User: How can a small helical binder cover a site where oily and aromatic side chains lie among amides and acids, without burying polar groups that need water? The target is a putative TIGR02646 family protein from Leptotrichia, and the binder has 64 residues.

Target: MITEIFLTSCSDENTCGHWKQSDWDNKLFINPVEENPEEYFSYSIRTGKIIPKEEIGLKYEKAIKTIEILNLNENKLCEYRKKYINQIINSIRNFKNDDEKIEIINYFDELPTLKKFLIGNIKIL

Starting binder: SEMERQIRGAIGRFLYLKGIVMADIEKLKPMSPNSPEYQRKMKKSQRFMAFIMRLLIKGIREAL

The two are predicted to dock like this:
Amino acid sequence: MITEIFLTSCSDENTCGHWKQSDWDNKLFINPVEENPEEYFSYSIRTGKIIPKEEIGLKYEKAIKTIEILNLNENKLCEYRKKYINQIINSIRNFKNDDEKIEIINYFDELPTLKKFLIGNIKIL
Amino acid sequence: SEMERQIRGAIGRFLYLKGIVMADIEKLKPMSPNSPEYQRKMKKSQRFMAFIMRLLIKGIREAL
Repeated sequence: MITEIFLTSCSDENTCGHWKQSDWDNKLFINPVEENPEEYFSYSIRTGKIIPKEEIGLKYEKAIKTIEILNLNENKLCEYRKKYINQIINSIRNFKNDDEKIEIINYFDELPTLKKFLIGNIKIL
Repeated sequence: SEMERQIRGAIGRFLYLKGIVMADIEKLKPMSPNSPEYQRKMKKSQRFMAFIMRLLIKGIREAL
């Protein structure tokens, strides 16, 4: 979902040529073809919100603008992420072995970026 | 006994995960069994069922 939302059509040569004349450094949109969204975004496990990974700087500004423009924290999206997070937490919380927990998490197909974030934060789940 | 409690715990964890897998398999019923997506998802569910069976056996063995 996030990666497909980032794709702005550049099917017109005049539009693409205009972009070459624009200062790329001034664009606050994240280009998913050339940039890794994981460098810009993190998650709130409690609320299901997407949040900036950095606290200040260009990456923070790009993340904030992207979240705003694409409405990434619309209520239905946040609730969807919360339900997914809760399902994963309920599936693993009675296990002690982190490798077993990770294999359980990998069974779920949805929201691959959020899933990767949860695996990276297995100790706090 | 403590052994009985540990075995019931292992069974409980297994039944919870089995319920999830069985619900996923139920979602596959409207799909053509010959479709690549059906075959991929069914194989994935079967591999995960084998995995949670191994977790059950491990939990029982650790209680003994």

Reply: It has to match both kinds of chemistry. Every structure and outcome here is computed, not measured, with effects based on how a model rates the interface.

On binder helix 1, R13 lies against target N94 and F95, Y16 against N90 and S91, L17 against S91, F95 and I104, and I20 against F108, while D24 hydrogen-bonds to Y107. On helix 2, F48, F51 and L55 cover target F95, E100, E103, I104 and Y107, while K44 and K58 pair with D109 and E100. Throughout, residues numbered up to 64 are the binder's, and higher ones the target's.

User: What does F48->Y do in helix 2?

Reply: Predicted binding is greatly reduced. F48 rests on target I104 and Y107, whereas the tyrosine design has no reliable placement. The only addition is a hydroxyl, which suggests that this spot lacks either room or a hydrogen-bond partner for it. The starting binder remains the current lead.

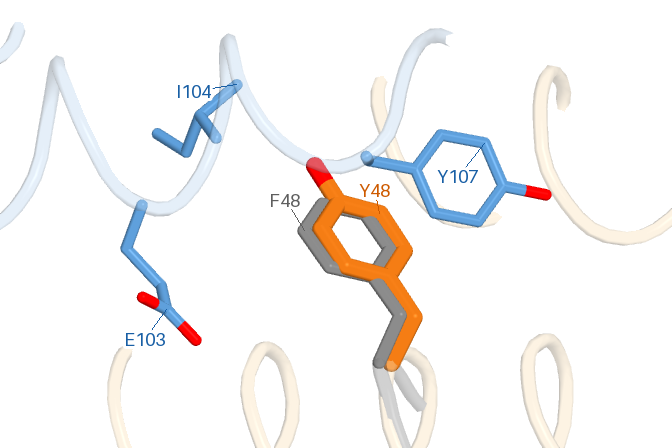
F48->Y beside target E103, I104 and Y107, with the old side chain gray, the new one orange and target residues blue. Each close-up shows one of several predicted models, with close polar atoms joined by dashes; the description keeps to bonds found in a majority of the models.

User: And F48->H together with F51->L?

Reply: That design ranks far lower and is set aside. The two phenylalanines cover target I104, Y107 and E103, and without them the model cannot settle on a complex. Histidine is more polar and leucine smaller, so either could spoil the fit.

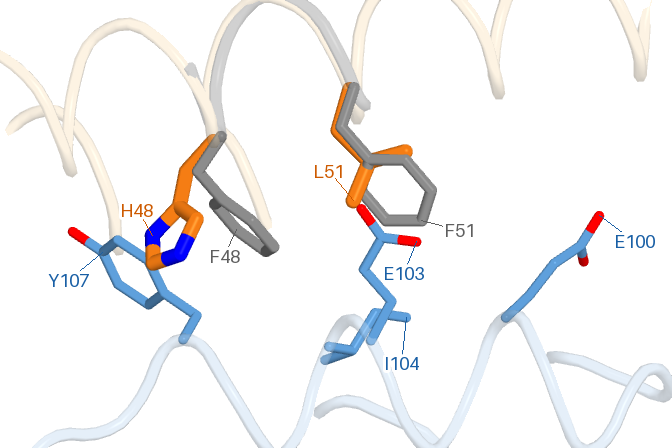
F48->H and F51->L overlaid on the earlier pose, with target E100, E103, I104 and Y107.

User: In helix 1, what about L17->D with I20->V?

Reply: Predicted binding is weaker, so neither is kept. In the current lead, L17 meets target S91, F95 and I104, and I20 meets F108; the new arrangement is uncertain. Burying aspartate's charge against nonpolar groups is a likely cost, though this pair cannot separate it from the shortening at position 20.

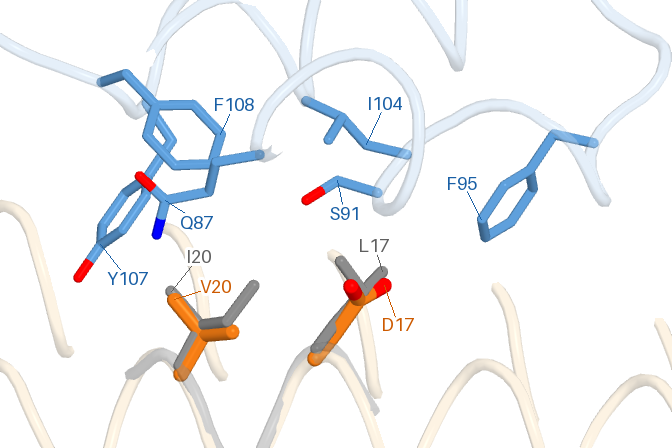
L17->D and I20->V overlaid on the earlier pose, with target Q87, S91, F95, I104, Y107 and F108.

User: How do R13->V and D24->Y fare?

Reply: Predicted binding is essentially unchanged, and the current lead stays. Valine touches target N94 and F95 as arginine does. Y24 still lies against Y107, but trades the hydrogen bond there for packing and a hydrogen bond with D109. Binder I20 and S45 also gain contact with Y107, and K27 forms a salt bridge with target E110. Added contacts need not bring a net gain.

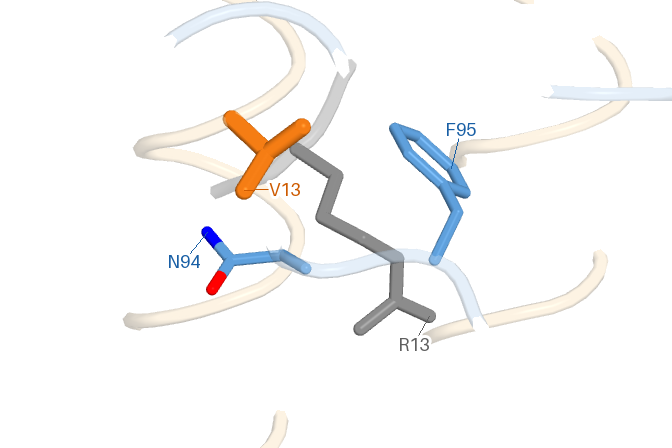
R13->V beside target N94 and F95.

User: What happens with L17->H and L55->P?

Reply: The design ranks lower and is dropped. Both leucines touch target F95, with L17 also reaching S91 and I104, and L55 reaching E100. No dependable pose emerges after the substitutions. Histidine adds polarity and proline tends to disrupt helices, so both are plausible causes.

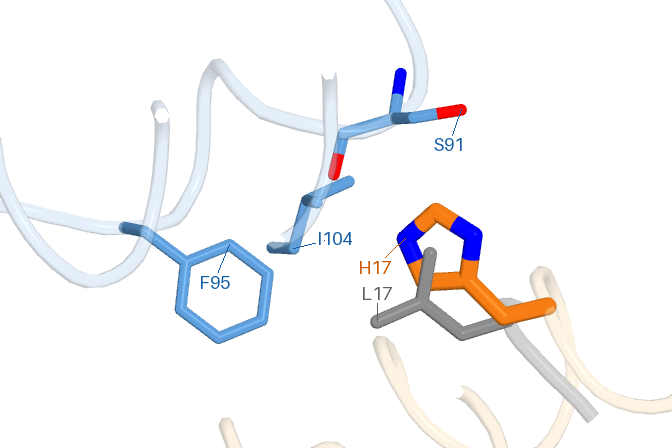
L17->H overlaid on the earlier pose, with target S91, F95 and I104.

User: Suppose L17->H comes with S45->L instead?

Reply: Predicted binding is much weaker than the current lead's, and the pair is discarded. Binder S45 only grazes target Y107, and neither new side chain can be placed with confidence. Each design replacing L17 ranks lower, hinting that its patch prefers a nonpolar residue, but each also carries another substitution.

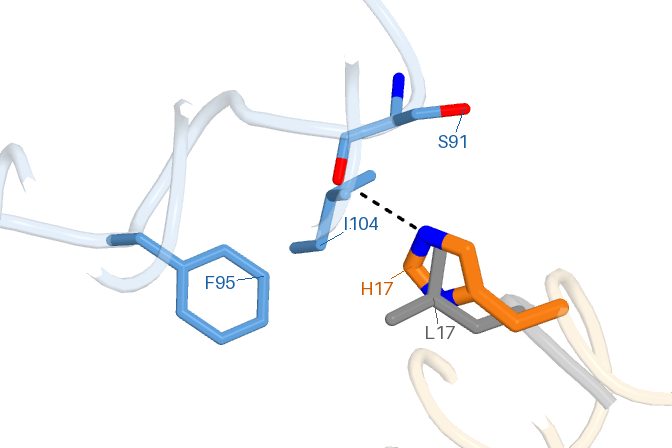
L17->H beside target S91, F95 and I104.

User: What comes of R13->W with L55->K?

Reply: This reduces predicted binding, so the current lead stands. R13 and L55 both border target F95, and how their replacements sit is unresolved. Lysine could in principle pair with target E100, but may cover F95 less well than leucine. Tryptophan's bulk could also interfere.

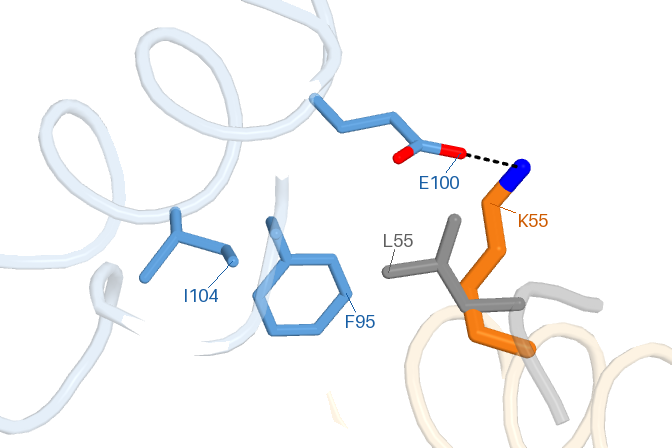
L55->K beside target F95, E100 and I104.

User: And F51->R with L55->A?

Reply: It ranks much lower and is not kept. F51 lies along target E103 and L55 along F95 and E100, while the variant has no trustworthy pose. Arginine looks complementary to those acids, but any attraction may be outweighed by losing the ring and most of the leucine side chain.

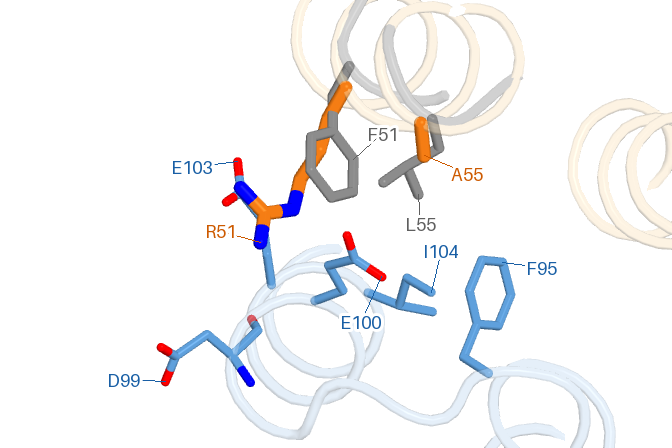
F51->R and L55->A overlaid on the earlier pose, with target F95, D99, E100, E103 and I104.

User: What do G9->D and S45->Y do?

Reply: Predicted binding is improved, and this design becomes the current lead. On helix 2, Y45 rests against target Y107, which serine hardly reaches. Binder F51 gains contact with I104, while D24 loses its packing on Y107. Position 9 in helix 1 has no consistent contact either way. Aromatic packing is an appealing explanation, although the substitutions are not tested separately.

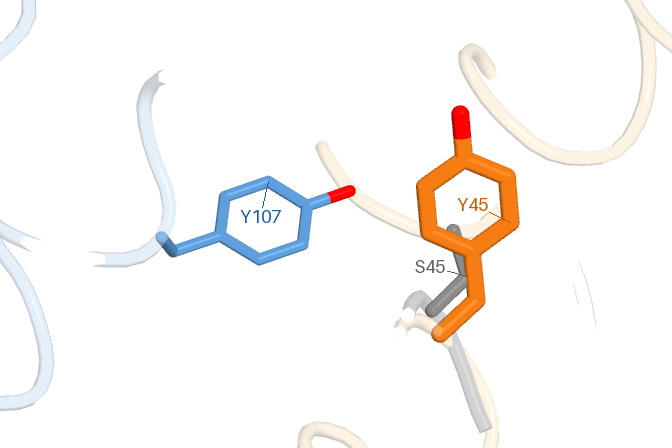
S45->Y beside target Y107.

User: What about R13->G alone?

Reply: It ranks higher and is carried forward. Arginine's packing against target N94 and F95 dwindles to a faint touch, and binder R5 now lies near the like-charged target K96. Those contacts do not explain the gain. Removing a long, positive side chain may relieve crowding or repulsion, though valine's neutral showing alongside D24->Y leaves that uncertain.

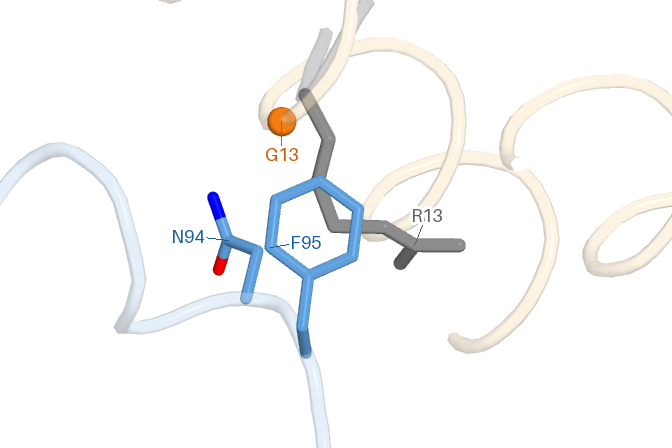
R13->G beside target N94 and F95.

User: From there, how do G13->Y and F48->Y fare?

Reply: Predicted binding is sharply reduced, so G13 and F48 stay. The light touch on target N94 and F95 and the packing on I104 and Y107 give way to an uncertain complex. Since F48->Y alone causes a large drop in the starting binder, it may suffice here, leaving the effect of Y13 unknown.

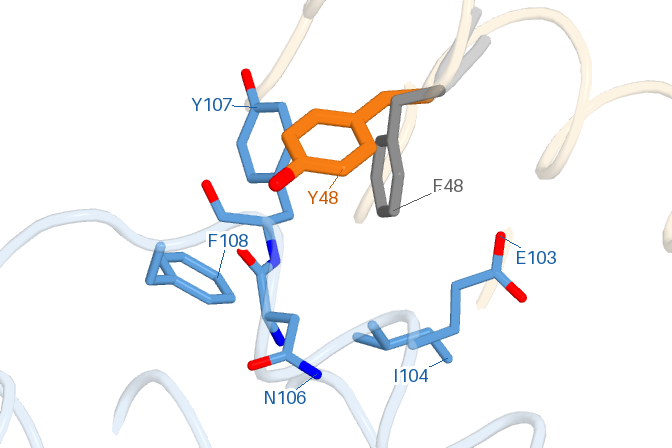
F48->Y overlaid on the earlier pose, with target E103, I104, N106, Y107 and F108.

User: What about M3->K with G12->E, both in helix 1?

Reply: Predicted binding is stronger, and both join the current lead. Position 3 has no lasting target contact, and E12 only brushes target N94, as glycine does. A backbone hydrogen bond appears between binder D9 and N94. Glutamate favors helices more than glycine and might steady this stretch, but neither substitution can be credited alone.

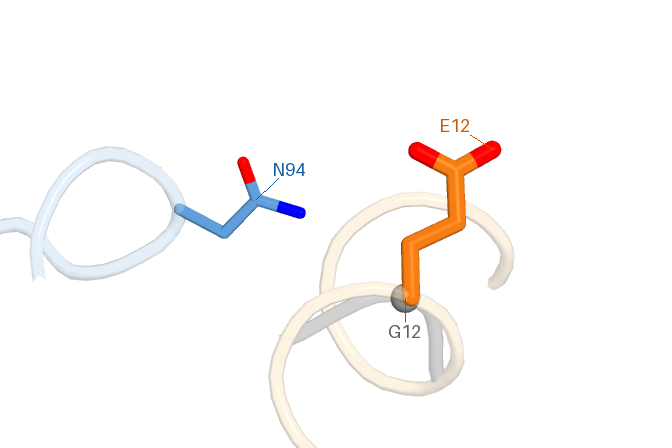
G12->E beside target N94.

User: What is the effect of I20->Q?

Reply: The design ranks lower, so isoleucine stays. Glutamine hydrogen-bonds to target Q87 but gives up the packing on F108, and binder F51 loses contact with I104. The new bond apparently fails to repay the lost nonpolar contact, perhaps because water already satisfies both amides.

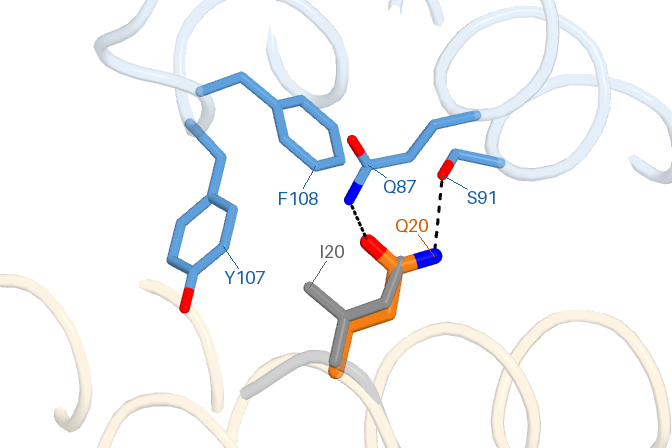
I20->Q among target Q87, S91, Y107 and F108.

User: And Y38->F, M53->K and L64->Q together?

Reply: They improve predicted binding and all pass into the current lead. Positions 38 and 53 lie in helix 2, and 64 in the terminal loop. None holds a steady target contact before or after, so the contacts offer no explanation. An effect on the binder's own fold or surface is possible.

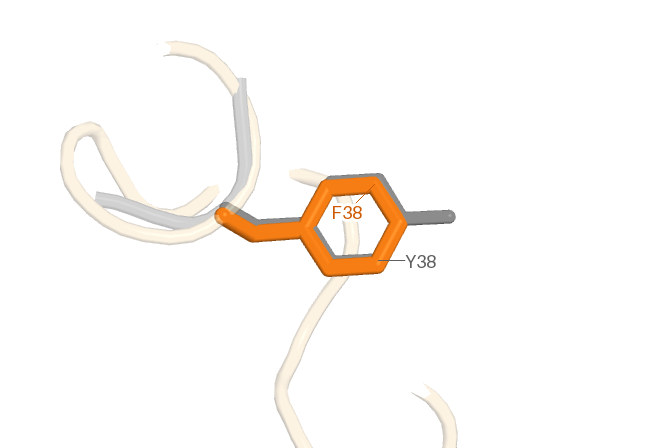
Y38->F, with no target residue near enough to be drawn.

User: How about D9->H with F51->Y?

Reply: Predicted binding is about the same, and neither is adopted. H9 keeps the backbone hydrogen bond to target N94 and adds packing and another hydrogen bond there. Y51 stays against E103 but loses I104. The effects may cancel or both be small; in this pairing, position 51 accepts the hydroxyl that position 48 does not.

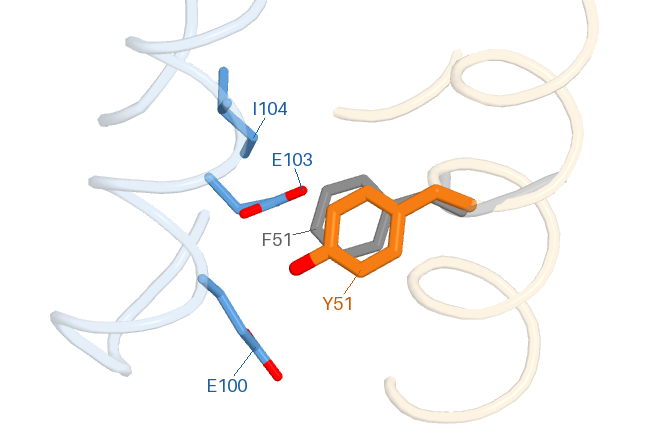
F51->Y beside target E100, E103 and I104.

User: What follows from F14->L with Y45->A?

Reply: Weaker predicted binding, leaving the current lead in place. In helix 1, L14 settles against target F95, which F14 scarcely reaches, but A45 nearly loses Y107. Binder Q6, D9 and D24 gain packing on K96, N94 and Y107 respectively. A drop despite those gains supports a role for the Y45 ring, without isolating it.

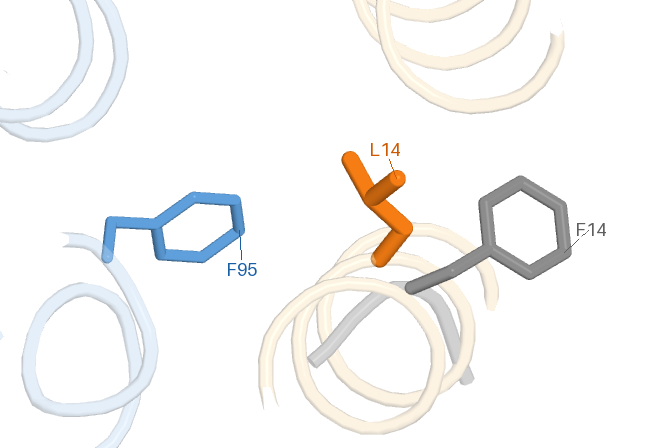
F14->L beside target F95.

User: And D9->N with I20->V?

Reply: Predicted binding is effectively unchanged, so the current lead is retained. N9 packs against target N94 and hydrogen-bonds to both its backbone and side chain, where D9 has just a backbone bond. Valine preserves the contact with F108. That tolerance points to L17->D as the likelier problem in the earlier design containing I20->V.

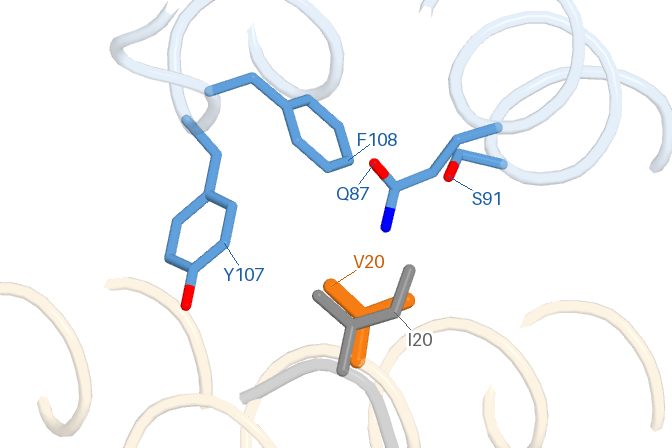
I20->V among target Q87, S91, Y107 and F108.

User: Which design is best overall, and what does this target want?

Reply: The best carries M3->K, G9->D, G12->E, R13->G, Y38->F, S45->Y, M53->K and L64->Q. It ranks far higher than the start, with a confidently predicted interface.

Its sequence: SEKERQIRDAIEGFLYLKGIVMADIEKLKPMSPNSPEFQRKMKKYQRFMAFIKRLLIKGIREAQ

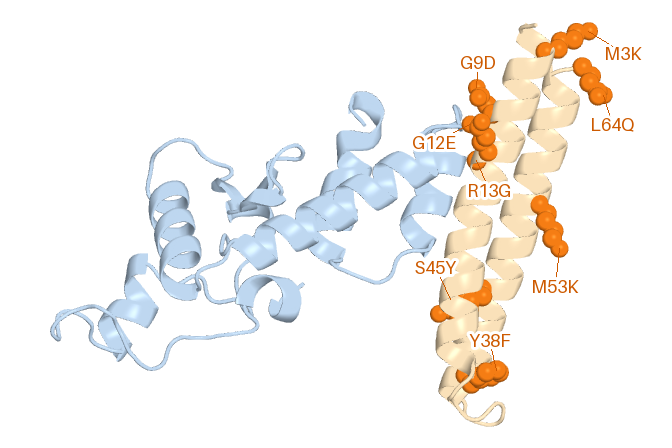
The final complex, with the target pale blue, the binder pale orange and side chains that differ from the start as orange spheres.

The predictions favor a nonpolar core, with binder L17, I20, F48, F51 and L55 covering target F95, I104 and F108. The clearest preferences are phenylalanine over tyrosine at 48 and a branched hydrocarbon over glutamine at 20. Evidence for the leucines and for aromatic rings at 45 and 51 comes from combined substitutions.

Around that core, binder V21, D24, K44 and Y45 join F48 in surrounding target Y107, Y16 lies against N90 and S91, and K44 and K58 pair with D109 and E100. Near target N94, glycine is favored over arginine at 13, and position 9 accepts several polar residues. The predictions argue against polar or charged replacements at 17, 48 and 55, proline within helix 2, and trading nonpolar packing for a hydrogen bond.